# Changes to a nanobody at the surface of a DUF4864 protein

The target was a DUF4864 domain-containing protein from Rhodobacterales, possibly one domain of it: MRMMVTFGLVAALAVATLGTPAKAQKEPITGVIGAQIEAFQANDMGTAFGFASPNIRALFGTPERFATMVEQGYPMVWRPADVRYLELREVAGNLWQRVMVTDADGDIHMLDYQMIETEAGWKINAVQLIKAPGANV

The starting binder was a nanobody (VHH) of 117 residues: EVQLVESGGGLVQPGGSLRLSCVGSGRTSSILFRGWYRQAPGQEPEFLARILNEFFKEYADSVKGRFTISRDLAKSTVYLQMDYLKPEDTAVYYCNAIILGTFEDAWGQGTQVTVSS

Here is the predicted structure of the unmutated complex.
């Protein structure tokens, strides 16, 4: 009966739709963040700029202006000594990857990277510095 | 949810100076850039300056050397110091903020600057 084949296909499609919780997206996302940091370390500003979202690219216009902004505004991710990836969270429909960096002076910083998926892959759309636990402010 | 309020506009003679202030309120921790634009009647808005922090500031060529952007984080305030003012600086001046994550603009109401003898 053609109706029983149709029900079998629906059941198979329902199983296939379980595939991408936020935790399953973490490895591609941390891969992008790490690749941008490696590009900064290699002085490859074109590649680093390519991991930025379309909005960031439009705002800065060139890899050189973007790299200057990162070096001056977010120096802890410019050339970090160590990077650790913590929880990936969804907040108000947006994915945020928490990152702990150790800068070249050994100081620890916490950041949240807002990640968006585009046709060209995962892109970095925002970076927010988070107050470190236990720091006096 | 970010509100911006400009002040400090007015009438000034050519060669004079004026300091504009922009006080932010609301979710000001969500701001990526703060900046200044101006618009003269019948013209498109002109970018003047923006600030990320004390080390990253940008200026339009038309105002480099005469205008200085600065901020006071404790007061959530951005300033535009305008020196050697010319009649062509006459415009409504707007402060602006670019919101982290969305890249939406927040705008103040504008303050009139008139440079005339």

The target site comprised helical residues (Asn55, Ile56, Leu59, Phe60, Arg65, Thr68, Met69, Gln72 and Gly73), the loop residue Tyr74, and strand residues (Gln114 and Asn125 to Leu129). Numbering is sequential along each chain, without an antibody scheme. All structures and effects on binding were computed, not measured, and may be mistaken. Each trial altered the template, meaning the best design so far, and was compared with it.

## The nanobody's binding loops

The first trial, Thr102→Arg with Phe103→Arg in CDR3, was predicted to be harmful. It put long, positively charged side chains in place of a small polar one and an aromatic one. Neither the starting design nor the variant had a reliable pose, so contacts offered no explanation.

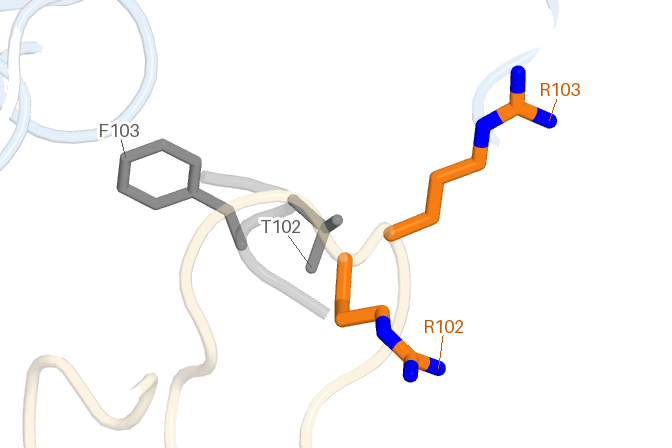
Thr102→Arg and Phe103→Arg, old binder laid onto the new pose, with old side chains gray and new ones orange; target residues, blue in these views, are too distant to appear. In every panel, a dashed line is a polar contact in that particular model; the text goes by what most predictions agree on, which may be fewer bonds.

Phe33→Leu in CDR1, paired with Phe55→Asn in CDR2, was also predicted to be harmful. Both changes removed aromatic rings, and the binder's placement remained uncertain.

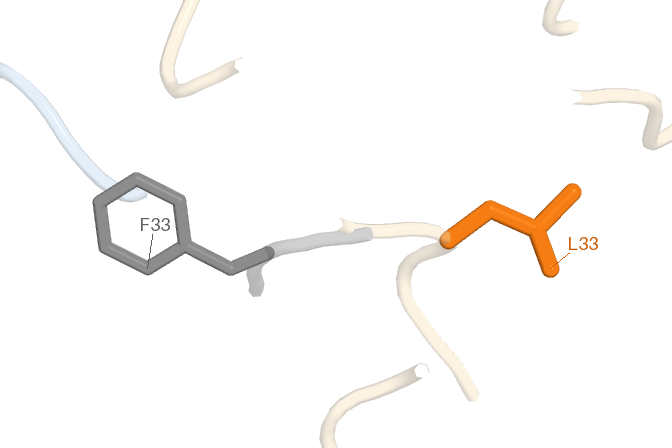
Phe33→Leu, old binder laid onto the new pose, with no target residue near enough to draw.

For Ser29→Leu in CDR1 and Glu58→Trp in CDR2, the prediction was again one of harm. Added hydrophobic bulk did not settle the nanobody on the target.

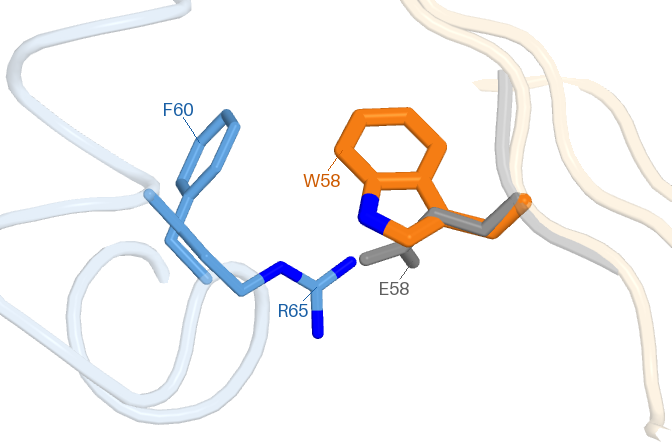
Glu58→Trp near the target's Phe60 and Arg65, old binder laid onto the new pose.

The fourth trial combined Phe56→Leu in CDR2 with Leu100→Thr in CDR3 and was predicted to do harm. Both side chains became smaller, but without a trustworthy pose the loss could not be traced.

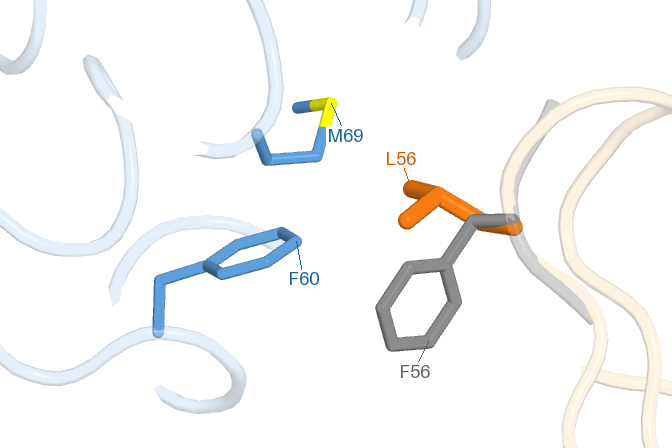
Phe56→Leu near the target's Phe60 and Met69, old binder laid onto the new pose.

Phe33→Pro with Leu100→Val was likewise predicted to be harmful. Proline restricts the backbone and valine has less reach than leucine, though no dependable contacts showed whether either mattered. The starting design remained the template.

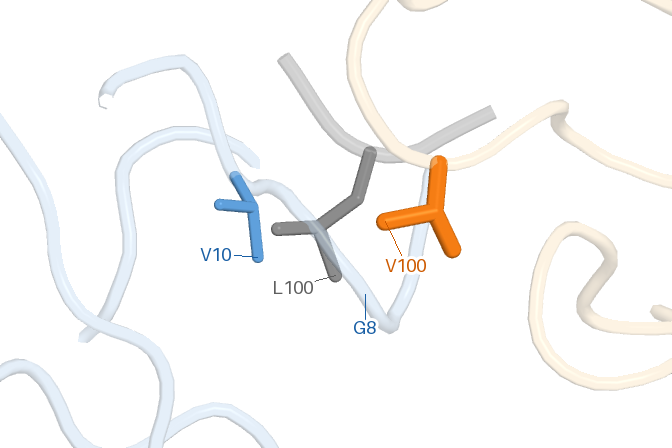
Leu100→Val near the target's Gly8 and Val10, old binder laid onto the new pose.

## CDR2 and the target's Thr68 to Tyr74

Phe55→Thr, made alone, was predicted to be helpful and was carried forward. A credible pose now appeared, in which the binder's Thr55 formed a hydrogen bond with the backbone of the target's Gln72. A short side chain bearing a hydroxyl can approach exposed backbone and bond to it, as a phenyl ring cannot, and this may have helped locate the loop. Polar Asn55 had brought no such gain, although it had been accompanied by another change.

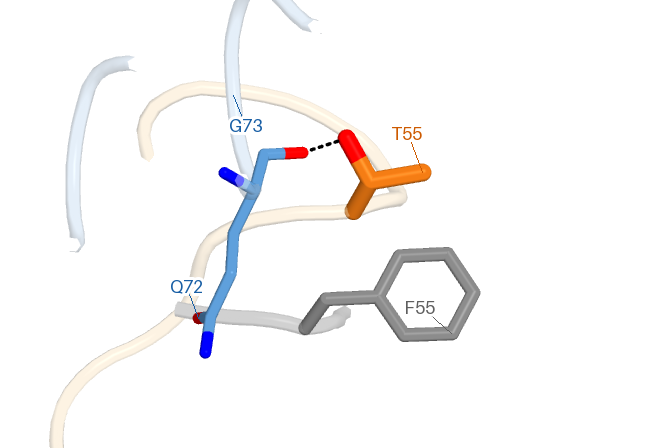
Phe55→Thr beside the target's Gln72 and Gly73.

The seventh trial, Phe56→Tyr with Ile99→Leu in CDR3, was predicted to be helpful, and both changes entered the template. The binder's Tyr56 lay against the target's Thr68, Met69 and Gln72, just as phenylalanine had, while residue 99 made no lasting contact in either form. Tyrosine's hydroxyl may suit this partly polar surface, but the unchanged contacts did not explain the gain.

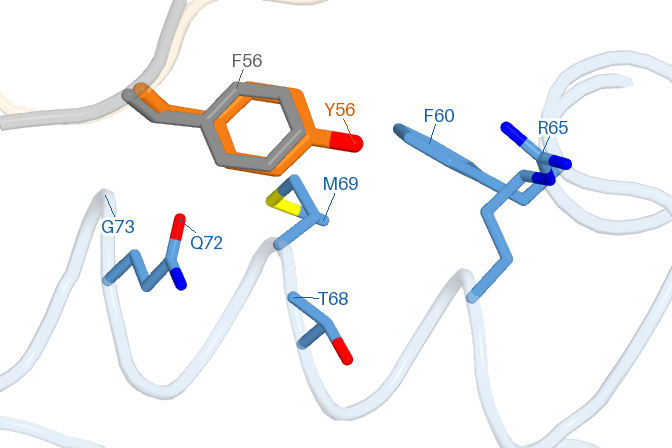
Phe56→Tyr among the target's Phe60, Arg65, Thr68, Met69, Gln72 and Gly73.

Asn53→Phe in CDR2, together with Asp105→Glu in CDR3, was predicted to be harmful. The binder's Asn53 had hydrogen-bonded to the backbone of the target's Gly73, whereas the new ring rested on Gly73, Tyr74 and Leu129. Residue 105 held no steady contact. Elsewhere, the binder's Ile98 reached the target's Leu59, and its Leu100 left the target's Ala126. The cost could not be assigned to any one of these exchanges.

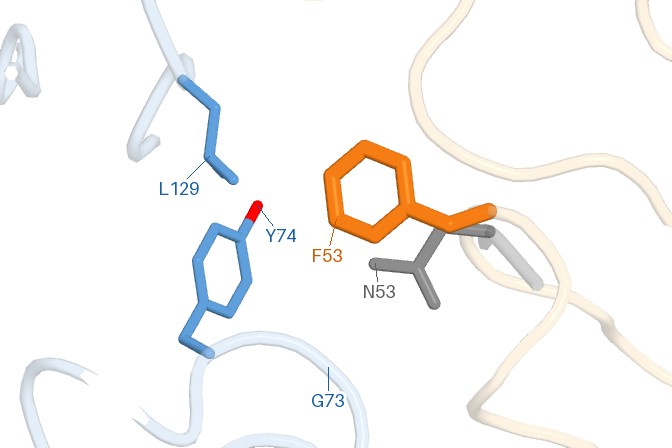
Asn53→Phe beside the target's Gly73, Tyr74 and Leu129.

The neighboring changes Leu52→Tyr and Asn53→Arg were predicted to be very harmful. In the template, Leu52 packed against the target's Met69 and Tyr74, and Asn53 bonded to the Gly73 backbone; the variant had no reliable pose. A hydroxyl and a charge may have been poorly accommodated on this largely nonpolar patch, but their effects were not separated.

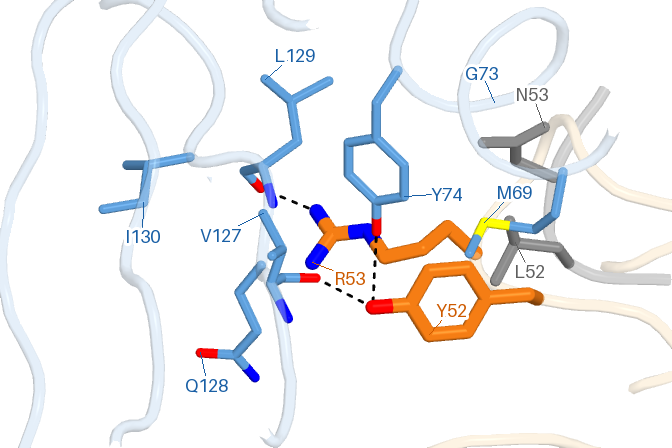
Leu52→Tyr and Asn53→Arg near the target's Met69, Gly73, Tyr74 and Val127 to Ile130.

Large harm was also predicted for Tyr56→Ile alone. The ring had covered the target's Thr68, Met69 and Gln72, and without it the pose became uncertain. Since both phenylalanine and tyrosine had made these contacts, the helix probably called for a broad, flat face that branched isoleucine could not supply.

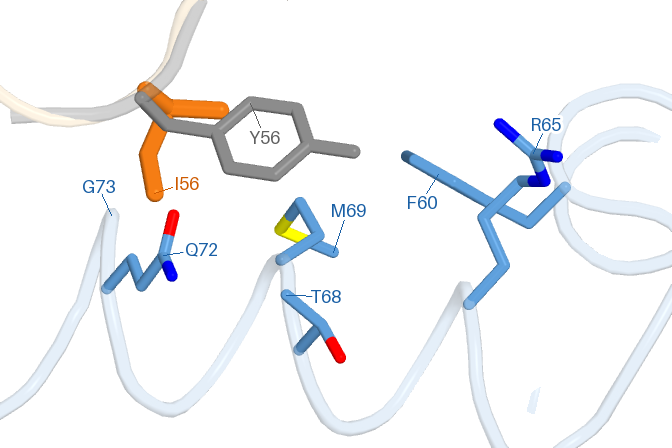
Tyr56→Ile laid onto the earlier pose, near the target's Phe60, Arg65, Thr68, Met69, Gln72 and Gly73.

## The loops around the target's Leu59, Phe60 and Met69

Leu32→Phe in CDR1, combined with Asp105→Glu, was predicted to be helpful, giving a new template. Leucine had only grazed the target's Leu59 and Tyr74, whereas phenylalanine packed against Leu59 and Phe60. The binder's Leu52 also gained contact with the target's Gly73. Fuller coverage of the hydrophobic helical surface was a plausible cause, although a contribution from Glu105, still without a stable contact, could not be excluded.

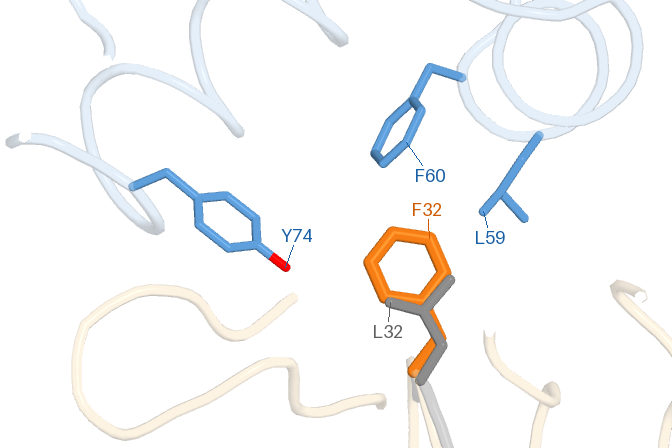
Leu32→Phe near the target's Leu59, Phe60 and Tyr74.

In the twelfth trial, Leu52→Ile and the reversal Glu105→Asp were predicted to be harmful. Isoleucine kept leucine's contacts with the target's Met69 and Tyr74 but missed Gly73, and neither acid at 105 engaged the target steadily. Branching closer to the backbone may have spoiled the fit at 52, though the reversal could have shared responsibility.

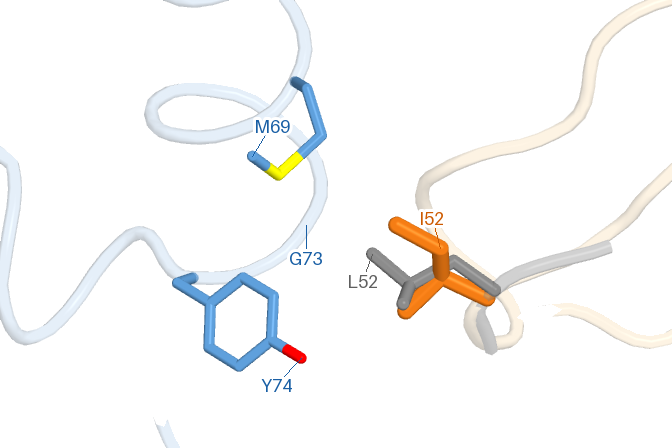
Leu52→Ile beside the target's Met69, Gly73 and Tyr74.

Phe32→Tyr with Arg50→His in CDR2 was predicted to be severely harmful. The pose shifted, moving the ring at 32 from the target's Leu59 and Phe60 to Phe60 and Met69. Arg50 had brushed the target's Leu59, while histidine brushed Arg65 instead. The binder's Leu52 and Leu100 lost the target's Gly73 and Ala126, respectively. Either a hydroxyl on the hydrophobic patch or the shorter side chain at 50 might have displaced the binder.

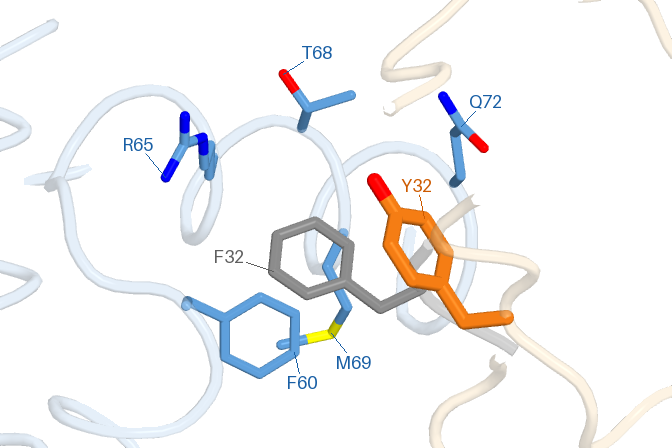
Phe32→Tyr near the target's Phe60, Arg65, Thr68, Met69 and Gln72, old binder laid onto the new pose.

The prediction for Glu58→Gly with Phe103→Arg was strongly harmful too. The binder's Glu58 had formed a salt bridge with the target's Arg65, and its Phe103 had lain against the target's Asn55, Ile56 and Leu59. No dependable pose survived. Removing an ion pair and placing a charge against aliphatic side chains could each have contributed.

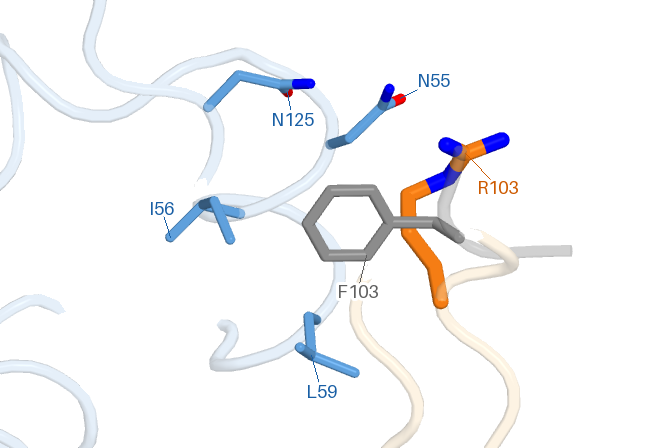
Phe103→Arg near the target's Asn55, Ile56, Leu59 and Asn125.

## CDR2 near the target's Arg65, Gly73 and Tyr74

Leu52→Phe was predicted to be harmless, performing about as well as the template, which kept leucine. The ring exchanged contacts with the target's Met69, Gly73 and Tyr74 for one with Phe60. Meanwhile, the binder's Phe33 lost the target's Phe60, and its Asn53 packed against Gly73. These gains and losses apparently balanced.

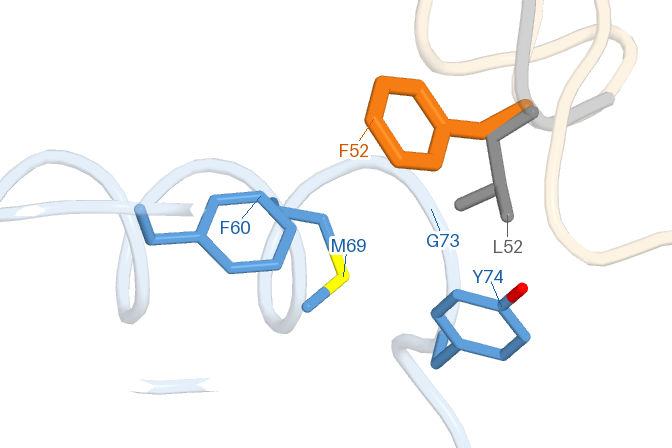
Leu52→Phe among the target's Phe60, Met69, Gly73 and Tyr74.

Glu58→Tyr, on its own, was predicted to be very harmful. The acid that had paired with the target's Arg65 was gone, and the binder could no longer be placed reliably. The cause may have been the lost negative charge, the added bulk, or both.

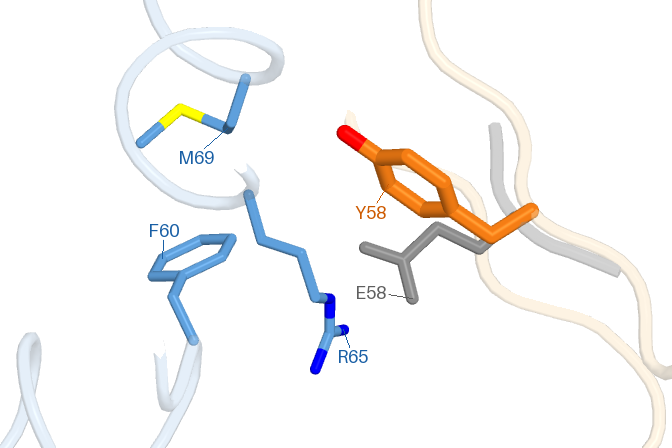
Glu58→Tyr laid onto the earlier pose, near the target's Phe60, Arg65 and Met69.

Ser29→Thr in CDR1 with Asn53→Phe was predicted to be helpful, and both were kept. Serine had lightly touched the target's Gln128, while threonine made no persistent contact. Phe53 again traded the Gly73 hydrogen bond for packing on the target's Gly73, Tyr74 and Leu129. The binder's Leu52 lost the target's Gly73, and the salt bridge from its Glu58 to Arg65 disappeared, so that bridge was evidently dispensable here. Phe53 had featured in a poorer design in the eighth trial; its value may have depended on the partner change or on the template now carrying Phe32.

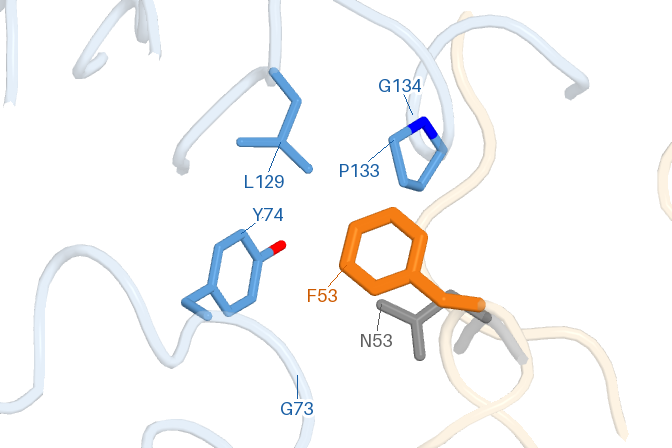
Asn53→Phe near the target's Gly73, Tyr74, Leu129, Pro133 and Gly134.

## The interface as a whole

That variant was the best design, predicted to be far better than the start and with a confidently modelled interface. It carried Ser29→Thr, Leu32→Phe, Asn53→Phe, Phe55→Thr, Phe56→Tyr, Ile99→Leu and Asp105→Glu: EVQLVESGGGLVQPGGSLRLSCVGSGRTTSIFFRGWYRQAPGQEPEFLARILFETYKEYADSVKGRFTISRDLAKSTVYLQMDYLKPEDTAVYYCNAILLGTFEEAWGQGTQVTVSS

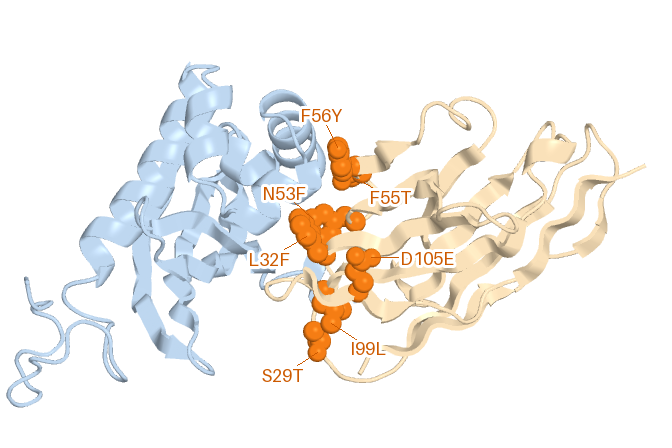
The final complex, target pale blue and binder pale orange, with side chains that differ from the start as orange spheres.

The predictions favored aromatic coverage of the target's hydrophobic helical surface. The binder's Phe32 and Phe33 met Leu59 and Phe60, with Phe32 also reaching Ile56, and its Phe103 met the target's Asn55 and Ile56. Binder position 56 was best served by a ring spanning Phe60, Thr68, Met69 and Gln72. Position 52 suited leucine, against Met69 and Tyr74, and tolerated phenylalanine. A ring at 53, covering Gly73, Tyr74 and Leu129, was favored only in context.

Polar anchoring relied on the target's backbone. The binder's small Thr55 bonded to Gln72, its Arg50 to Leu59, and its Gly101 backbone to Asn125, beside Leu100 resting on Ala126 and Gln128.

The clearest things to avoid, in these predictions, were isoleucine at binder position 56, tyrosine in place of Glu58, and phenylalanine at 55. Arginine at 53 or 103, tyrosine at 32 or 52, histidine at 50 and glycine at 58 also appeared in much poorer designs, but only in pairs, which left their individual effects uncertain.